# A minibinder for ferrous iron transport protein A

The target was ferrous iron transport protein A from Calditrichota.

Target sequence: METRKRLTELLPGDQAIISKIEFADGETVRLRDLGLNEGIPVRVVRYAPLGDPIEIKFRGFYLSMRKAIARHVLVAESEKAADEVTAL

Starting binder: GKVKIVKVKDEDGDTATAIIEYDKDGKPLVLLLRPENSPEMEFDDEYIEAILNGEAEEYEVVQ

The two are predicted to dock like this:
């Protein structure tokens, strides 16, 4: 059993490590080209007032994306992920 | 999807690079904001919408 959550299940202020990005062929390239990859720590900054899009911070960048995209990003909240998040 | 890169400036003169990826219908899917000279530059919902609508102050357009 995996302890992974979808990025859209996090609350503002939560921190996590990207564990997997599951997109159909061709769509994952854009996020990876922007530097969003497995092992990268992220912090949820906010959701827009209607709950979509979600804004996260990673590597000094801000990324706003629709929930339809963000739900394909899996994150880890395990004890291992917590240790790595302290570097944010 | 199609990608647009613009450089934007806020009221304080702080600059950022905005990278916008659109879906096949031409709607914005993601917006990446890379602050250039102020790591504390903030992007609230109104500013993000202004960037997406082309209403933010731009000082260099790449495509």
């Amino acid at each position: 059993m995996e302890t992974r959550k979808r990025l859209t299940e996090l609350l503002p202020g939560d921190q996590a490590i990207i564990s997997k990005i599951e997109f159909a062929d061709g769509e994952t390239v854009r996020l990876r080209d922007l530097g969003l990859n497995e092992g990268i720590p992220v912090r949820v900054v906010r959701y827009a007032p209607l709950g979509d899009p979600i804004e996260i911070k990673f590597r000094g960048f801000y990324l706003s994306m629709r929930k339809a995209i963000a739900r394909h990003v899996l994150v880890a909240e395990s004890e291992k992920a917590a240790d790595e998040v302290t570097a944010l | 999807g199609k990608v647009k890169i613009v450089k934007v400036k806020d009221e304080d003169g702080d600059t950022a690079t905005a990278i916008i990826e659109y879906d096949k219908d031409g709607k914005p899917l993601v917006l990446l904001l890379r602050p250039e000279n102020s790591p504390e530059m903030e992007f609230d919902d109104e500013y993000i919408e202004a960037i997406l609508n082309g209403e933010a102050e731009e000082y260099e357009v790449v495509q």

All structures and binding outcomes here were predicted by computation, not measured.

## The third strand and its surroundings

The first candidate was Val30Trp + Arg34Met + Ile48Val. In the starting binder, Val30 rested on target Leu63 and Arg34 on target Phe61, while Ile48 grazed target Glu55 and Ser64. Predicted binding improved, and this became the parent sequence. Trp30 spread across target Leu31, Leu34, Leu63 and Met65, whereas the other replacements found no new partners. Fuller burial of this hydrophobic patch probably helped, although Trp30 was not introduced alone.

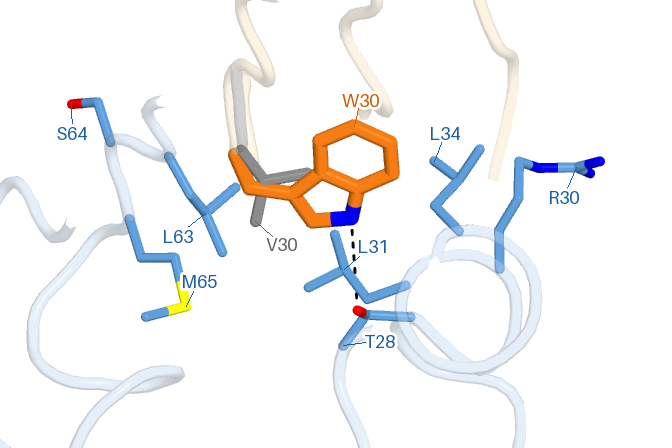
Val30Trp, with the old side chain gray, the new one orange and target residues including Leu31, Leu34, Leu63 and Met65 blue. Dashes in these pictures mark polar contacts in a single prediction; only those that persist from model to model count as bonds in the text.

Leu31Gln altered a binder residue whose backbone paired with target Ser64. It scored below the parent. The pairing survived, but binder Phe43 left target Tyr62, suggesting that leucine supported nearby packing.

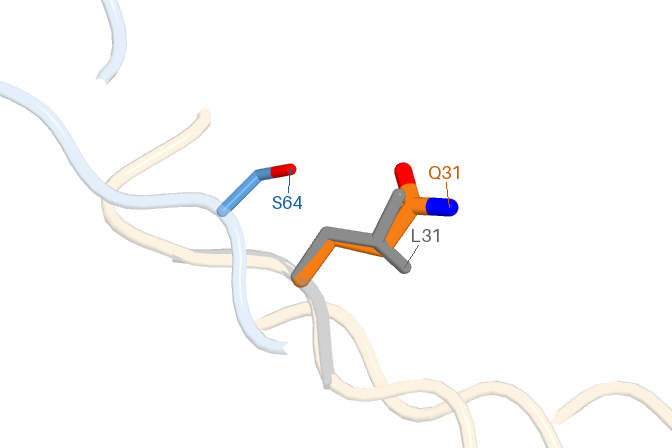
Leu31Gln beside target Ser64.

In Leu29Tyr + Leu32Ala + Leu33Ile, the outer leucines had paired their backbones with target Arg66 and Tyr62, and Leu32 had nestled among target Leu34, Phe58, Phe61 and Leu63. The predicted loss was large. No reliable complex emerged; alanine may have left that pocket unfilled, though any of the replacements could have contributed.

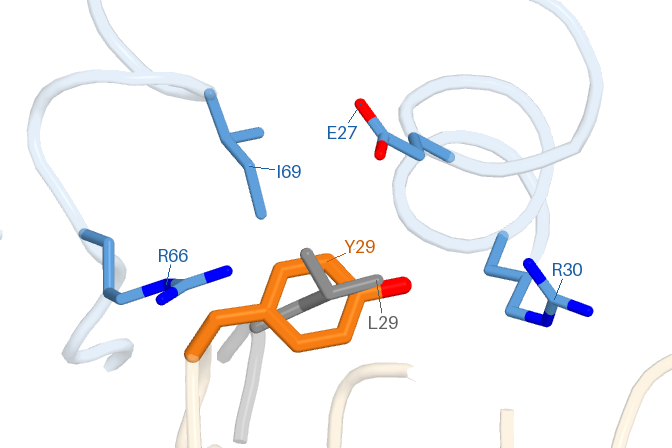
Leu29Tyr near target Arg66 and Ile69.

Ser38Asn changed a loop residue without lasting target contact. It scored above the parent and was kept. Asn38 also lacked a steady partner, so the contacts did not explain the gain.

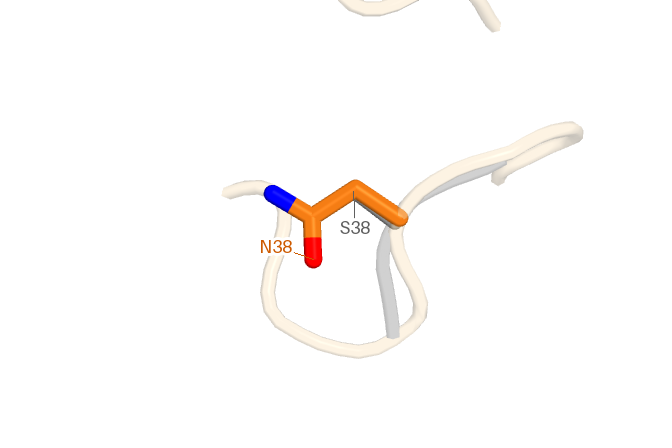
Ser38Asn, with no target residue close enough to draw.

Leu29Tyr + Leu32Ile replaced the leucine against target Ile69 and the one in the pocket beside target Phe58. Predicted affinity was far lower, and the binder could not be placed with confidence. Tyrosine's bulk or isoleucine's branching near the backbone may have disturbed the strand's fit.

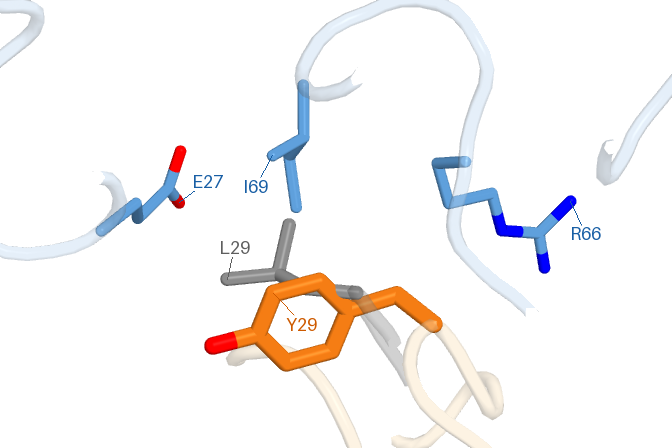
Leu29Tyr with target Glu27, Arg66 and Ile69.

Ile19Tyr + Leu32Trp + Pro39Tyr enlarged a residue touching target Leu34, the pocket leucine and a proline without steady contact. It scored far below the parent. The binding arrangement was uncertain, perhaps because the new rings crowded target Leu34.

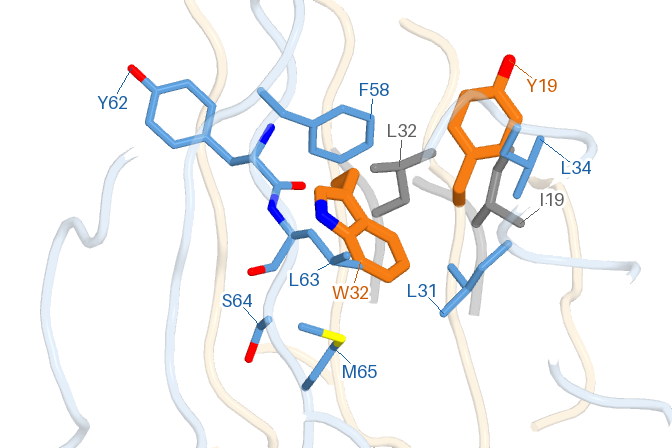
Leu32Trp + Ile19Tyr laid onto the parent's pose, near target Leu34, Phe58 and Leu63.

Leu32Phe changed only the residue among target Leu34, Phe58, Phe61 and Leu63. Predicted binding was essentially unchanged, and the parent kept leucine. Phenylalanine reached the same partners, so the pocket apparently tolerated a ring without rewarding it.

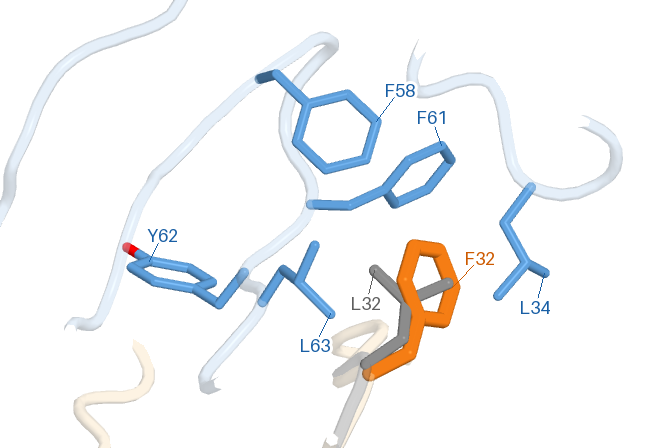
Leu32Phe among target Leu34, Phe58, Phe61 and Leu63.

## The polar rim and flanking loops

Next came Glu21Gln + Met34Ile + Asp45Glu. Glu21 had formed a salt bridge with target Arg30, Met34 had touched target Phe61, and Asp45 target Pro49. This brought a predicted gain, and all three were carried forward. Gln21 hydrogen-bonded to target Arg30 and lay against Glu27, Ile34 stayed on target Phe61, and Glu45 covered target Ala48 and Pro49. Binder Gly1 and Trp30 also gained hydrogen bonds to target Glu27. Removing a negative charge near that glutamate may have let the rim settle.

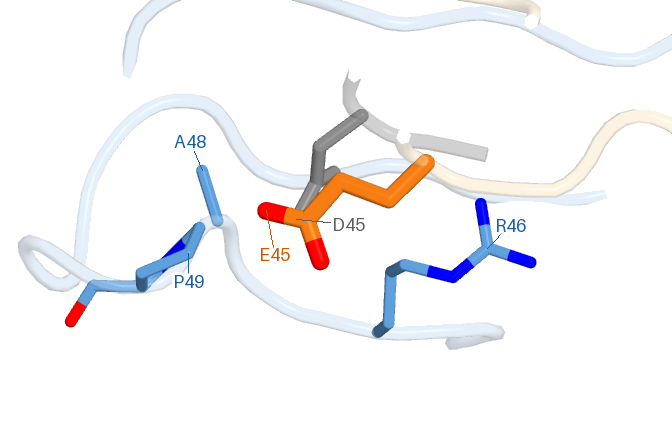
Asp45Glu beside target Arg46, Ala48 and Pro49.

Gln21Glu + Ile34Met + Met41Ile reversed the replacements facing target Glu27, Arg30 and Phe61, and altered a methionine that brushed target Tyr62. Predicted binding was greatly reduced. Ile41 gained a backbone hydrogen bond with target Tyr62, but Glu21 scarcely reached its partners, and binder Gly1 and Trp30 lost their bonds to target Glu27. Repulsion between the glutamates was a plausible contributor.

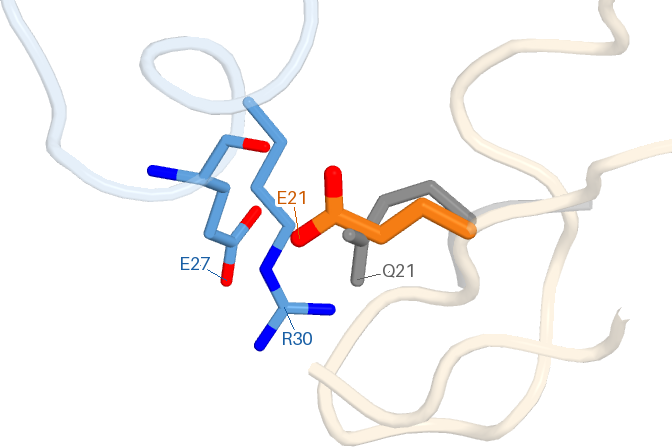
Gln21Glu facing target Glu27 and Arg30.

Asp23Ser + Trp30Gln replaced an aspartate salt-bridged to target Arg66 and the tryptophan covering the hydrophobic patch. A large predicted loss followed. Ser23 merely grazed target Glu27, Gln30 retained only target Leu31 and Met65, and binder Gln21 and Pro28 lost hydrogen bonds. Both charge pairing and hydrophobic burial probably suffered.

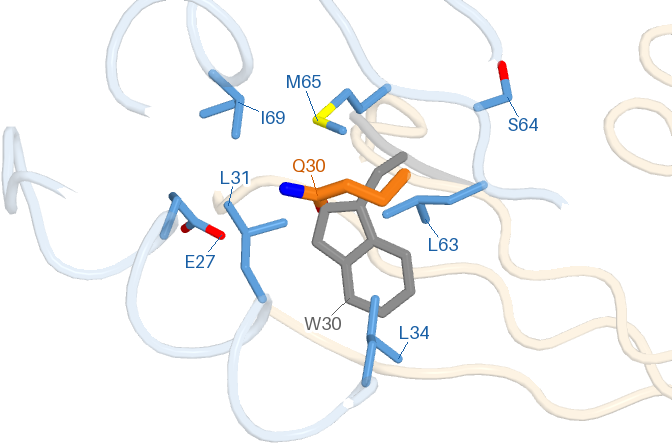
Trp30Gln near target Leu31, Leu34, Leu63 and Met65.

Glu40Asp + Met41Ile involved a loop glutamate without a steady partner and the methionine skimming target Tyr62. The candidate scored below the parent. Its contacts were much the same and offered no explanation.

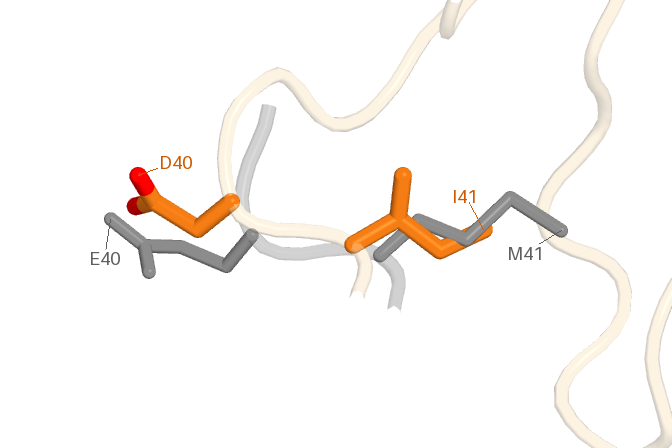
Glu40Asp + Met41Ile, with no target residue near enough to show.

Glu45Met changed the helix residue lying on target Ala48 and Pro49. It was predicted to diminish binding. Met45 touched target Arg46, Ala48 and Glu55, while binder Phe43 lost its hydrogen bond to target Arg46 and binder Asp23 its salt bridge. An acid here may have helped orient the whole binder.

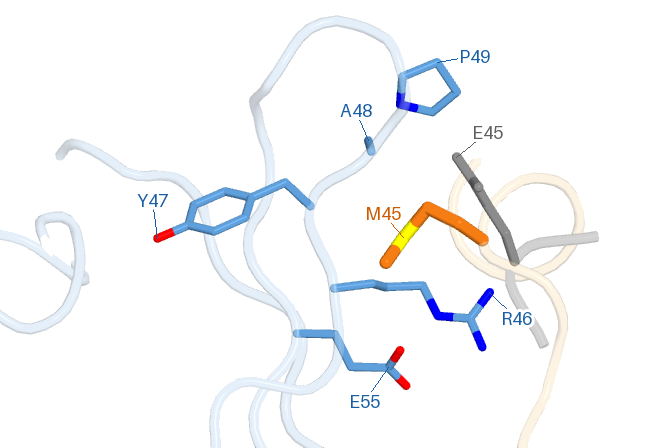
Glu45Met among target Arg46, Ala48, Pro49 and Glu55.

## The paired strand and the surface near target Arg46

Asp23Glu + Leu29Gln altered the salt bridge partner of target Arg66 and a leucine lying against target Glu27, Arg66 and Ile69. Predicted affinity was much lower. No dependable pose was found, leaving the longer acid and the loss of nonpolar packing as possible causes.

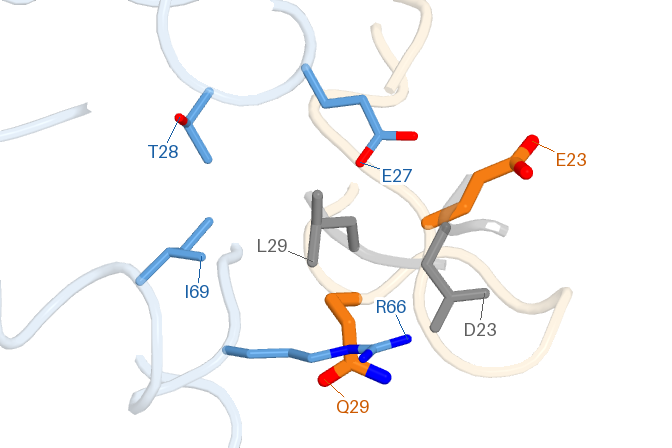
Asp23Glu + Leu29Gln overlaid on the parent's pose, near target Glu27, Arg66 and Ile69.

Leu31His revisited the binder position paired with target Ser64. It scored far below the parent. His31 kept the pairing and added packing on that serine, but binder Phe43 lost target Arg46 and Tyr62, and binder Glu45 lost target Pro49. As with glutamine, a more polar residue seemed to unsettle Phe43.

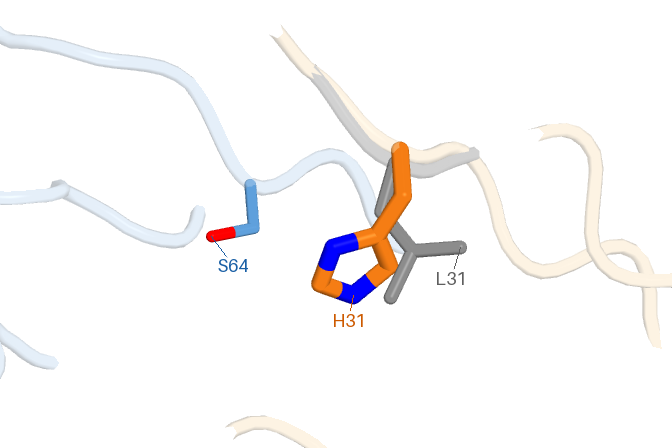
Leu31His beside target Ser64.

Asp44Ser + Glu58Val replaced two loop acids, the first just reaching target Arg46 and the second lacking regular contact. The pair was predicted to boost binding and entered the parent sequence. Neither made new contacts, so the reason remained unclear.

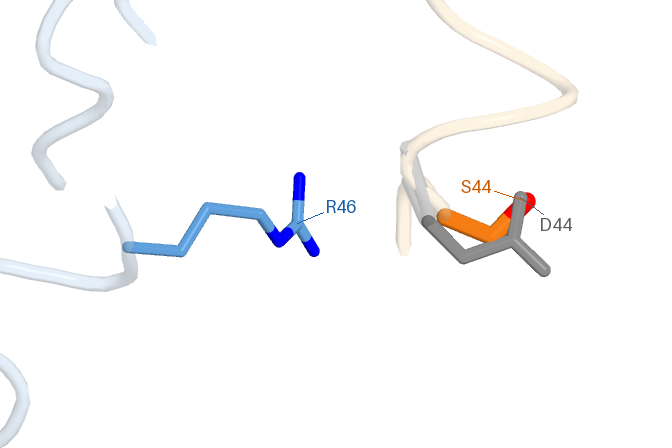
Asp44Ser near target Arg46.

Leu32Arg + Ile34Leu changed the pocket leucine and its neighbor on target Phe61. Predicted binding was sharply reduced, with no trustworthy placement of the binder. The cost of burying a charge among nonpolar residues was a likely cause, though arginine was not tested alone.

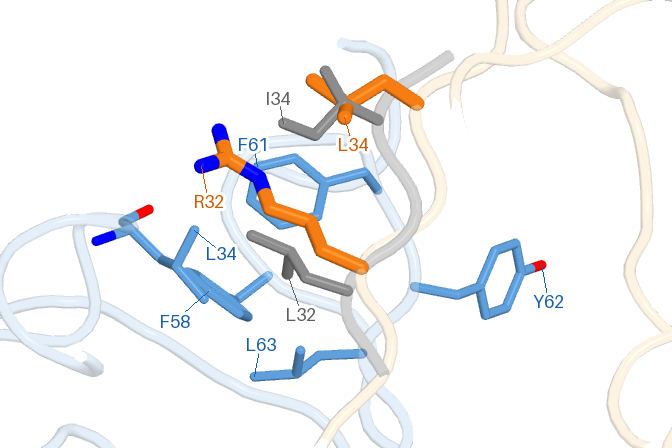
Leu32Arg + Ile34Leu near target Leu34, Phe58, Phe61 and Leu63.

In Gln21Leu + Asp23Glu + Leu33Phe, the old residues had bonded to target Arg30, Arg66 and Tyr62, respectively. The predicted loss was large. Glu23 preserved the salt bridge, but Leu21 could not hydrogen-bond to target Arg30, Phe33 kept only the backbone pairing, and binder Trp30 lost its bond to target Glu27. A weakened polar network may have been partly responsible.

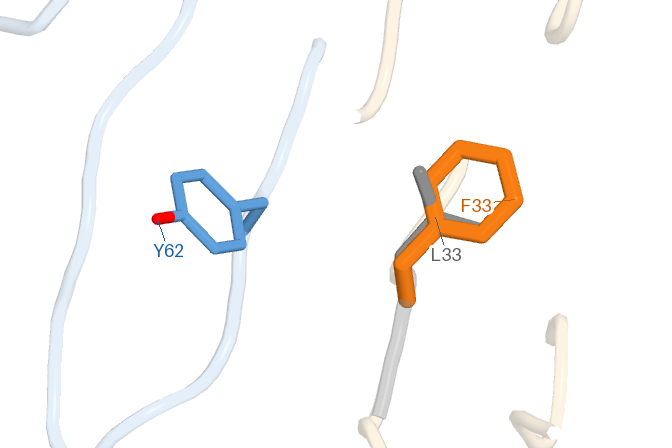
Leu33Phe beside target Tyr62.

Leu33Phe + Phe43Asp + Glu45Asp replaced two residues packed against target Tyr62 and the glutamate spanning target Arg46, Ala48 and Pro49. It scored far below the parent. Both aspartates formed salt bridges with target Arg46, but Asp43 gave up the tyrosine and approached the like-charged target Glu55, while Asp45 missed target Ala48 and Pro49. The charge pairs apparently could not offset lost packing and repulsion.

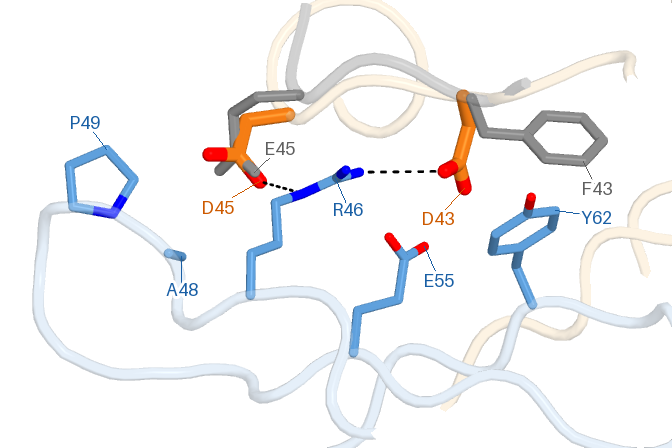
Phe43Asp + Glu45Asp among target Arg46, Ala48, Pro49, Glu55 and Tyr62.

## The whole interface

The best design combined Glu21Gln + Val30Trp + Arg34Ile + Ser38Asn + Asp44Ser + Asp45Glu + Ile48Val + Glu58Val. It scored far above the starting binder, and its interface was predicted with confidence.

Final binder: GKVKIVKVKDEDGDTATAIIQYDKDGKPLWLLLIPENNPEMEFSEEYVEAILNGEAEVYEVVQ

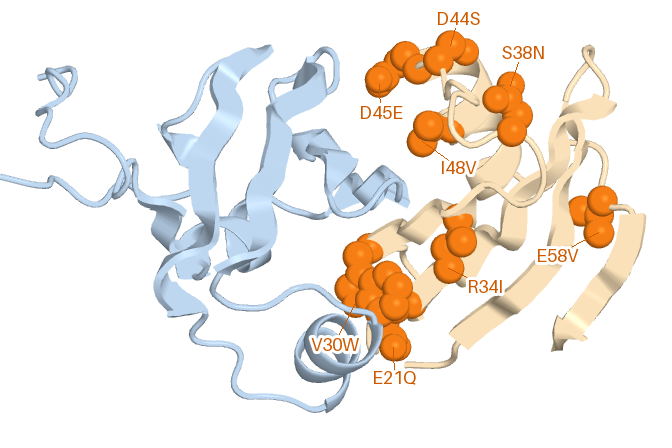
The final complex, with the target pale blue, the binder pale orange and side chains that differ from the start as orange spheres.

The predictions favored a binder strand whose residues 29, 31 and 33 paired with the backbone of target Arg66, Ser64 and Tyr62, with leucine retained at each. Between them, Trp30 covered the patch around target Met65, and leucine or phenylalanine at 32 filled the pocket beside target Phe58. Around this core, the favored binder had neutral, hydrogen-bonding Gln21 near target Glu27 and Arg30, Asp23 opposite target Arg66, aromatic Phe43 on target Tyr62, and Glu45 beside target Arg46. Several of these preferences rested on combined replacements.

The predictions disfavored polar residues at binder position 31 and methionine at 45. They also argued against combinations that replaced Leu29, put glutamine at 30, placed a small, beta-branched, very bulky or charged residue at 32, or brought an acid to 21 or 43, close to the target's own glutamates.